# Substitutions in a minibinder against a DUF5961 family protein

The target was a DUF5961 family protein from *Phenylobacterium* sp.

Target sequence: MTAASSFCAFAVHDGRAHGHAVEAESFADAALQFVEVWHPEPDEGEAVRIVVRDQASGEEQCFVVELGLADVQPCEAGRLAS

Starting binder sequence: SALTLRFLPGYGRIYRKNGHLMLRRLARVRTASGRRFFVTLTYDPDTDEIEVRVLPGASALSEAEIREIERLARERFEELRREAA

Folding the sequences together gives this model.
């Protein structure tokens, strides 16, 4: 049914130059896959913000991965997401 | 049959809300067809209910996938709860 897509993911505090290719079925899955493989340093507490770009479309989405809460949530909606 | 579920180490919590124990985990799923994705799992031991949710924006699970994930998760949560005693 669903095929994996090719994404590029990076932690916000590390910057886009430190992005890594990730294959996953969705933007959020790519974000969590990135965190599980590369273990970026958390921002504050035990959360890290990850930007994920679909390599084919160029669309980007942002997620907060909260390790201590076992949670993945979209970043707060803002008109400044770009 | 071929669906597997693995809790991610370090991606879980046991917490209380108003004295109510809750268990929550992130888990990796691999299906018989070769799909790989994550879910969030929440277990309420007072009601014996398990909630299975895909990550935000991910494709919905079939009813059969949900039932199988619930079955596997219940076994794992029960093990985890006993180990935490």
């Amino acid at each position: 049914m669903t095929a994996a897509s090719s994404f590029c993911a990076f932690a916000v505090h590390d910057g886009r130059a430190h992005g890594h290719a990730v294959e996953a079925e969705s933007f959020a899955d790519a974000a969590l896959q990135f965190v599980e493989v590369w273990h970026p340093e958390p921002d504050e507490g035990e959360a890290v913000r990850i930007v994920v770009r679909d390599q084919a479309s160029g669309e980007e989405q942002c997620f907060v991965v909260e390790l201590g809460l076992a949670d993945v949530q979209p970043c707060e909606a803002g008109r400044l997401a770009s | 049959s071929a669906l597997t579920l693995r809790f991610l180490p370090g991606y879980g919590r046991i917490y209380r809300k108003n004295g109510h124990l809750m268990l929550r985990r992130l888990a990796r799923v691999r299906t018989a067809s070769g799909r790989r994705f994550f879910v969030t799992l929440t277990y309420d031991p007072d009601t014996d209910e398990i909630e299975v949710r895909v990550l935000p924006g991910a494709s919905a699970l079939s009813e059969a996938e949900i039932r199988e994930i619930e079955r596997l998760a219940r076994e794992r949560f029960e093990e985890l709860r006993r180990e935490a005693a």

All structures and outcomes described here were computed, and none was checked by experiment.

## 1. L8F and L55I

According to the model, L8F and L55I together likely diminished binding severely, and the starting sequence remained the incumbent. Binder loop residue Leu8 had rested against target Leu32 and Glu36, and Leu55, in another loop, against target Ala28, Asp29, Leu32 and Val72. The variant could not be placed reliably. Both replacements were hydrophobic, suggesting a problem of shape at one or both sites.

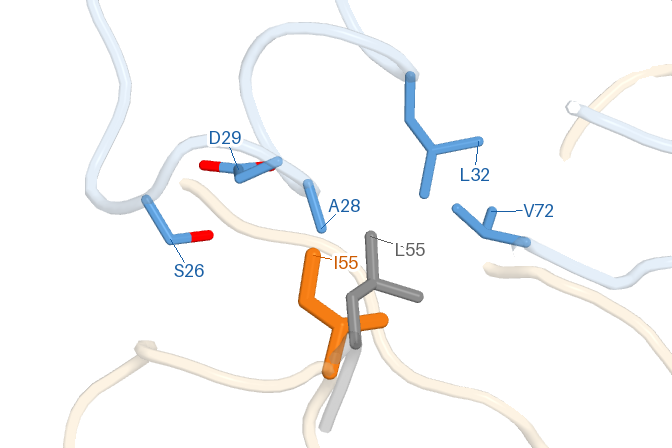
Binder substitution L55I, old side chain gray and new orange, with target Ala28, Asp29, Leu32 and Val72 in blue. These views use one predicted model apiece and draw its polar contacts as dashes; the text goes by what most predictions agree on, which may be fewer bonds.

## 2. G10R and S59R

Given G10R and S59R, the binder was expected to bind better, and both loop substitutions were carried forward. Binder Gly10 had only grazed target Leu67, whereas Arg10 formed a salt bridge with target Glu36 and both packed against and hydrogen-bonded to target His39. Binder Arg59 made no lasting contact. The long, positive side chain at position 10 was therefore the likelier contributor, although it was not tested alone.

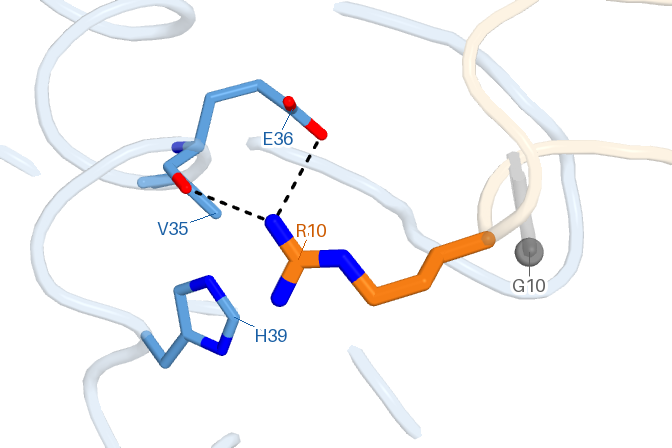
Binder substitution G10R with target Val35, Glu36 and His39.

## 3. V54A and R76M

The model indicated that V54A and R76M left the interface about as strong, and neither was kept. Binder positions 54, in a loop, and 76, in the helix, had no stable target contact before or after. Binder Arg10 lost its interactions with target Glu36 and His39 at no evident cost, which cautioned against treating them as essential.

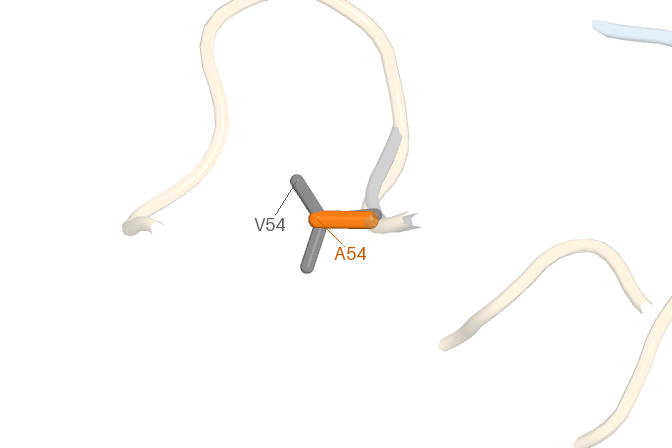
Binder substitution V54A, with no target residue near enough to be drawn.

## 4. R6Y and L26K

Compared with the incumbent, R6Y and L26K produced much looser predicted binding. Binder position 6, in the first strand, had no persistent contact in either design. In the third strand, Lys26 preserved leucine's packing against target Leu32 and Ala70 and added a hydrogen bond to the Ala70 backbone. However, binder Arg24 lost its bond to that backbone, and binder Leu8 and Arg10 lost packing against target Leu32 and His39, respectively. A charge on this nonpolar patch may have been costly.

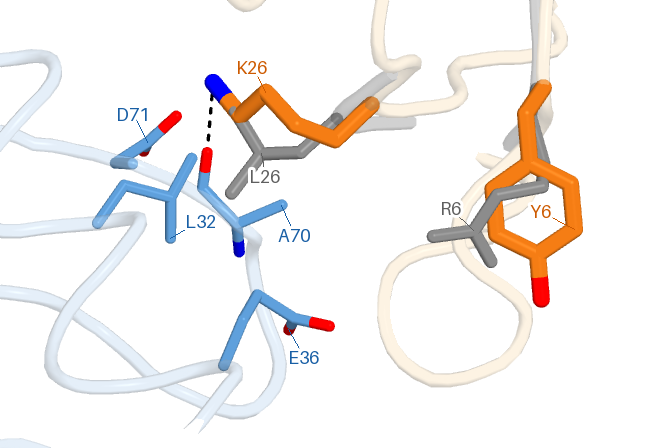
Binder substitutions L26K and R6Y with target Leu32, Glu36, Ala70 and Asp71.

## 5. L8H and R10H

Judging by the model, L8H and R10H likely reduced binding greatly. Binder His8 hydrogen-bonded to target Glu36 but gave up leucine's packing against Leu32 and Glu36, while binder His10 kept none of arginine's contacts. A salt bridge gained between binder Arg28 and target Glu36 did not compensate. Histidine was plausibly too polar for position 8, too short for position 10, or both.

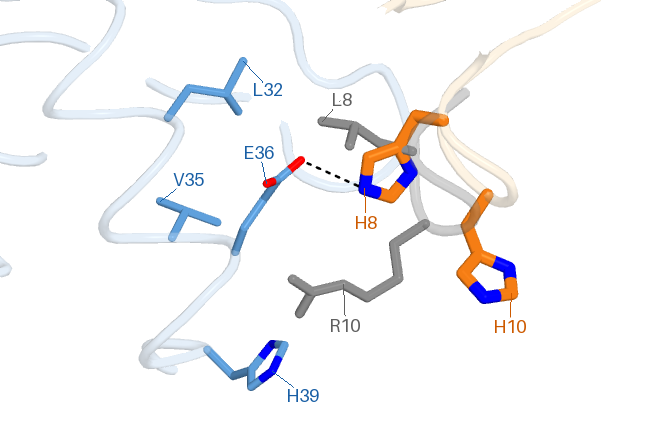
Binder substitutions R10H and L8H with target Leu32, Val35, Glu36 and His39.

## 6. L26I and L55A

With L26I and L55A, the binder was predicted to bind far worse, and no dependable arrangement of the complex emerged. Both binder leucines had contacted target Leu32, with Leu26 also reaching target Ala70 and Leu55 target Ala28, Asp29 and Val72. Earlier branching at position 26 or a shortened side chain at 55 may have spoiled this hydrophobic fit.

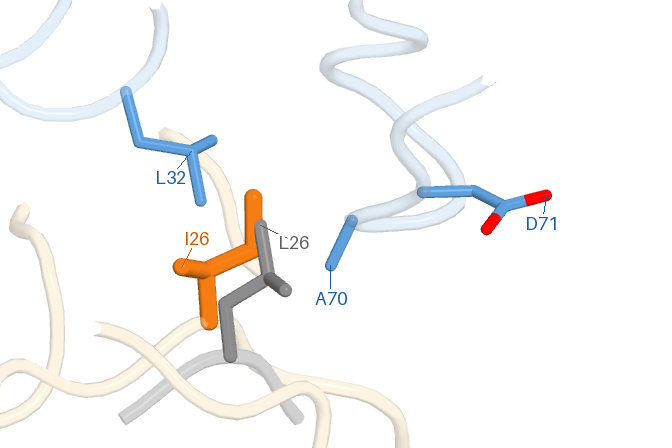
Binder substitution L26I with target Leu32, Ala70 and Asp71.

## 7. L26E and R28Y

In the model, L26E and R28Y weakened the interface drastically, leaving the binder's placement uncertain. In its third strand, Leu26 had covered target Leu32 and Ala70, and Arg28 had hydrogen-bonded to target Gln33. Adding a carboxylate while removing a positive charge probably suited neither the nonpolar patch nor the acidic target residues around it.

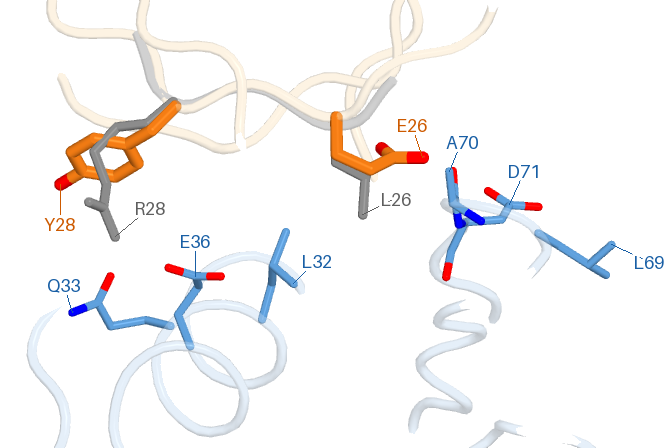
Binder substitutions L26E and R28Y, overlaid on the earlier design's pose, with target Leu32, Gln33, Glu36 and Ala70.

## 8. R13H and F38Y

Relative to the incumbent, R13H and F38Y gave roughly equivalent computed binding, and the pair was not adopted. In the binder's second strand, His13 retained arginine's contact with target Leu69 and added a hydrogen bond to the Gly68 backbone. In the fourth strand, Tyr38 kept phenylalanine's backbone bond to target Asp29 and its packing against Asp29, Leu32 and Gln33, and gained a hydrogen bond to target Glu36. Binder Arg10 lost its salt bridge to that glutamate, so gains and losses may have cancelled.

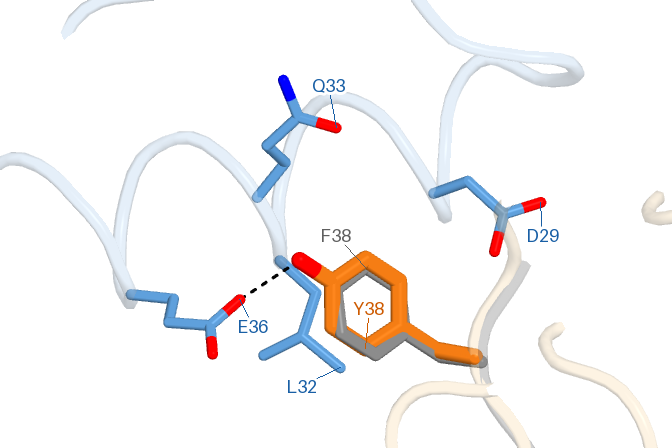
Binder substitution F38Y with target Asp29, Leu32, Gln33 and Glu36.

## 9. R13H and P56S

By the model's account, R13H and P56S likely diminished binding sharply, and no credible bound position was found. Binder Arg13 had lain against target Leu69, and loop residue Pro56 against target Val72 and Pro74. Since His13 had been tolerated in design 8, suspicion fell on serine, which lacks proline's rigidity and nonpolar ring.

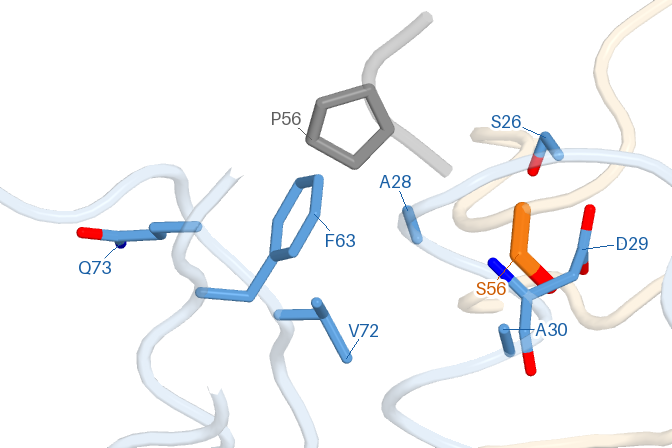
Binder substitution P56S, overlaid on the earlier design's pose, with target Ala28, Asp29, Val72 and Gln73.

## 10. G12A and R13H

On receiving G12A and R13H, the binder was expected to bind better, and this design became the incumbent. Binder His13 again added a bond to the target Gly68 backbone while contacting Leu69. Its strand neighbour Ala12, like the glycine before it, only brushed the target. Binder Tyr11 and Leu26 gained packing against target Val65 and Asp71, respectively, while binder Arg24 lost its polar links to target Ala70 and Asp71. Alanine may have steadied the strand, but its contribution was not isolated.

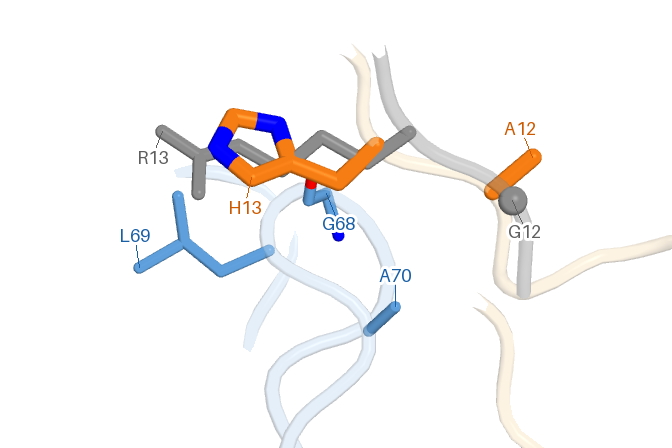
Binder substitutions R13H and G12A with target Gly68, Leu69 and Ala70.

## 11. L26F and L55Q

The model suggested that L26F and L55Q greatly weakened the interface, and it yielded no trustworthy complex. Both binder leucines had sat against target Leu32 and neighbouring residues. Phenylalanine may have been too bulky, or glutamine too polar, for that surface.

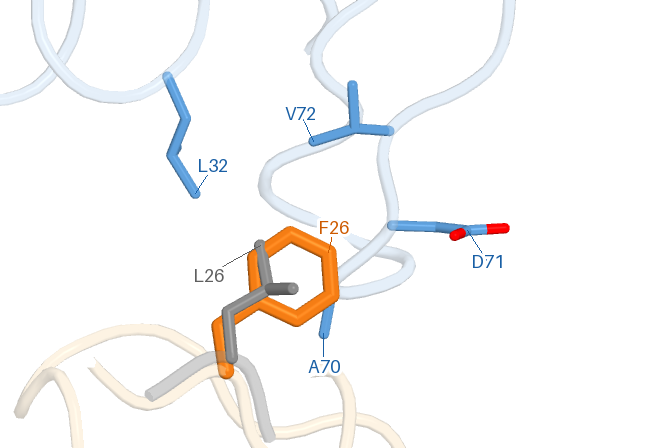
Binder substitution L26F, overlaid on the earlier design's pose, with target Leu32, Ala70, Asp71 and Val72.

## 12. S33I and R59F

Set against the incumbent, S33I and R59F produced similar predicted binding and were not retained. Binder Ile33 lost serine's marginal contact with target Met1, while binder Phe59, unlike arginine, settled against target Glu25. Both loop positions appeared peripheral.

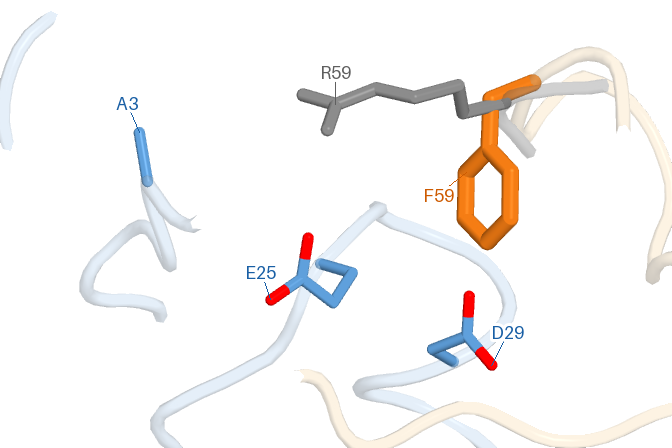
Binder substitution R59F with target Ala3, Glu25 and Asp29.

## 13. F37I and P56I

According to the model, F37I and P56I likely impaired binding severely, and the binding geometry became uncertain. Binder Phe37, in the fourth strand, had only skimmed target Glu25 and Asp29, whereas binder Pro56 had packed against target Val72 and Pro74. As in design 9, losing proline may have altered the loop, although a structural role for Phe37 was also possible.

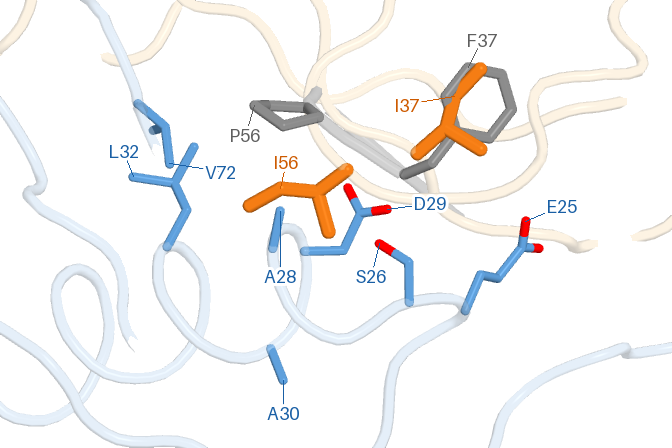
Binder substitutions P56I and F37I, overlaid on the earlier design's pose, with target Glu25, Asp29 and Val72.

## 14. Y11I and F37N

Given Y11I and F37N, the binder was expected to bind worse. Its loop residue Tyr11 had spanned target Leu32, Glu36, Val65, Leu67 and Ala70 and hydrogen-bonded to Glu36; isoleucine reached only Leu67 and Ala70. Binder Arg10 also lost its salt bridge and packing, while position 37 remained marginal. Loss of the broad ring and its hydroxyl offered a plausible, though unisolated, explanation.

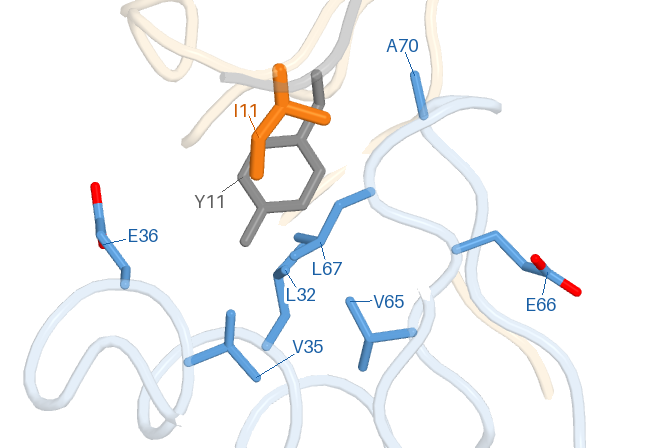
Binder substitution Y11I with target Leu32, Glu36, Val65, Leu67 and Ala70.

## 15. R36N and F37H

The model indicated that R36N and F37H weakened the interface greatly. In the binder's fourth strand, position 36 scarcely met target Glu25 before or after, and His37 gained packing against it. Binder Leu26 lost contact with target Asp71, while binder His13 gained packing against target Gly68. These small shifts did not explain the decline.

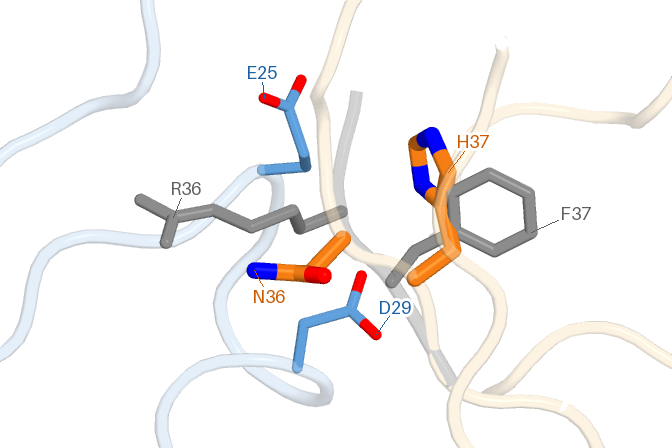
Binder substitutions F37H and R36N with target Glu25 and Asp29.

## 16. R10V and F38N

Compared with the incumbent, R10V and F38N gave far looser computed binding, with no well-defined complex. Binder Arg10 had engaged target Val35, Glu36, His39 and Leu67, and binder Phe38 had covered target Asp29, Leu32 and Gln33. Valine lacks arginine's reach and charge, and asparagine lacks an aromatic face, so either loss could have contributed.

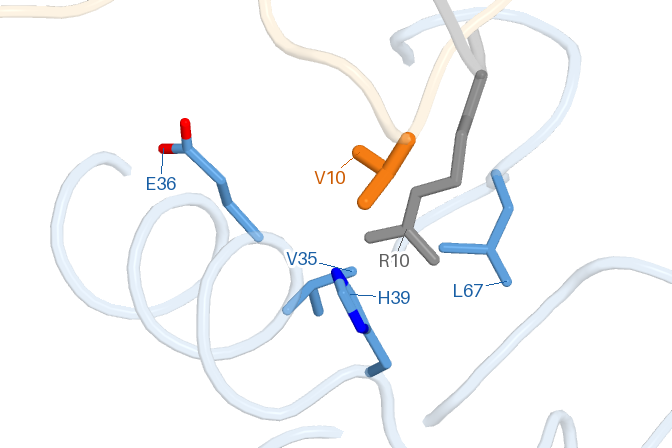
Binder substitution R10V with target Val35, Glu36, His39 and Leu67.

## 17. L8F and R35L

Judging by the model, L8F and R35L likely reduced binding drastically, and the binder could not be positioned with confidence. Its Leu8 had fitted against target Leu32 and Glu36, and its fourth-strand Arg35 had formed a salt bridge with target Glu25. The parallel with design 1 suggested that phenylalanine crowded position 8, although both designs carried another substitution.

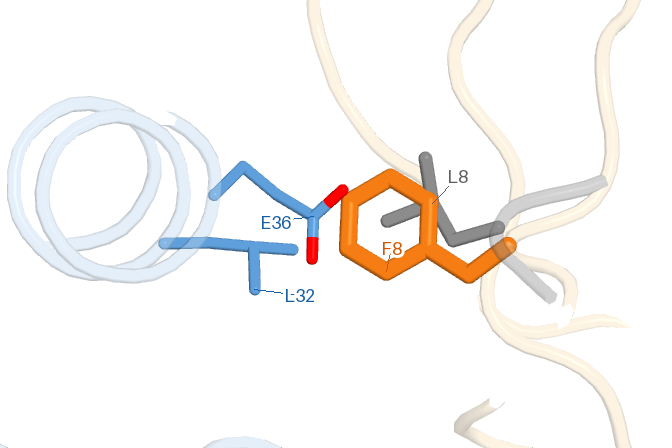
Binder substitution L8F, overlaid on the earlier design's pose, with target Leu32 and Glu36.

## 18. A12E and R35Q

With A12E and R35Q, the binder was predicted to bind about as well, and the incumbent stood. Binder Glu12, like alanine, made only glancing contact with target Leu67, Gly68 and Ala70. Binder Gln35 still packed against target Glu25 and replaced the salt bridge with a hydrogen bond, suggesting that a positive charge was dispensable there.

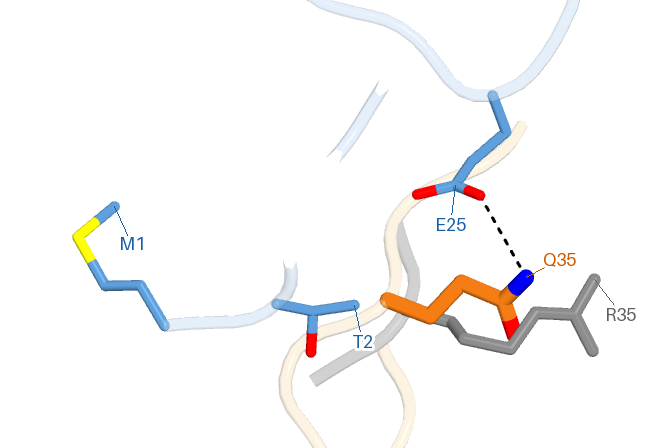
Binder substitution R35Q with target Met1, Thr2 and Glu25.

## The final design and the target's preferences

The best overall was design 10, which carried G10R, G12A, R13H and S59R. It was predicted to bind far better than the starting binder, through a confidently modelled interface.

Final binder sequence: SALTLRFLPRYAHIYRKNGHLMLRRLARVRTASGRRFFVTLTYDPDTDEIEVRVLPGARALSEAEIREIERLARERFEELRREAA

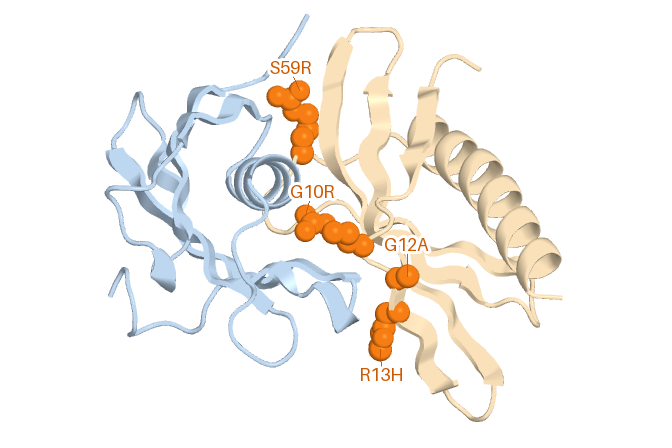
The final complex, with the target pale blue, the binder pale orange and side chains differing from the start as orange spheres.

The predictions favored a hydrophobic core of binder Leu8, Leu26, Phe38 and Leu55 around target Leu32, extended by binder Pro56 against target Val72 and Pro74. They also favored a broad aromatic side chain at binder position 11, where tyrosine combined packing with a bond to target Glu36. Position 38 accepted tyrosine as well as phenylalanine.

Around this core, the favored binder had arginine at 10 near target Glu36 and His39, and alanine at 12 with histidine at 13 beside the target Gly68 backbone. It retained Arg24 and Arg28 as hydrogen-bond donors to the target Leu69 backbone and Gln33, respectively. Either arginine or glutamine at binder position 35 suited target Glu25, and binder positions 12, 33, 54, 59 and 76 tolerated the changes tried.

The predictions argued against replacing the core leucines, even with other hydrophobic residues, against shortening Arg10, and against removing Pro56 or the scarcely contacting Phe37 from the binder. Because substitutions were always made in pairs, each of these preferences remained an inference.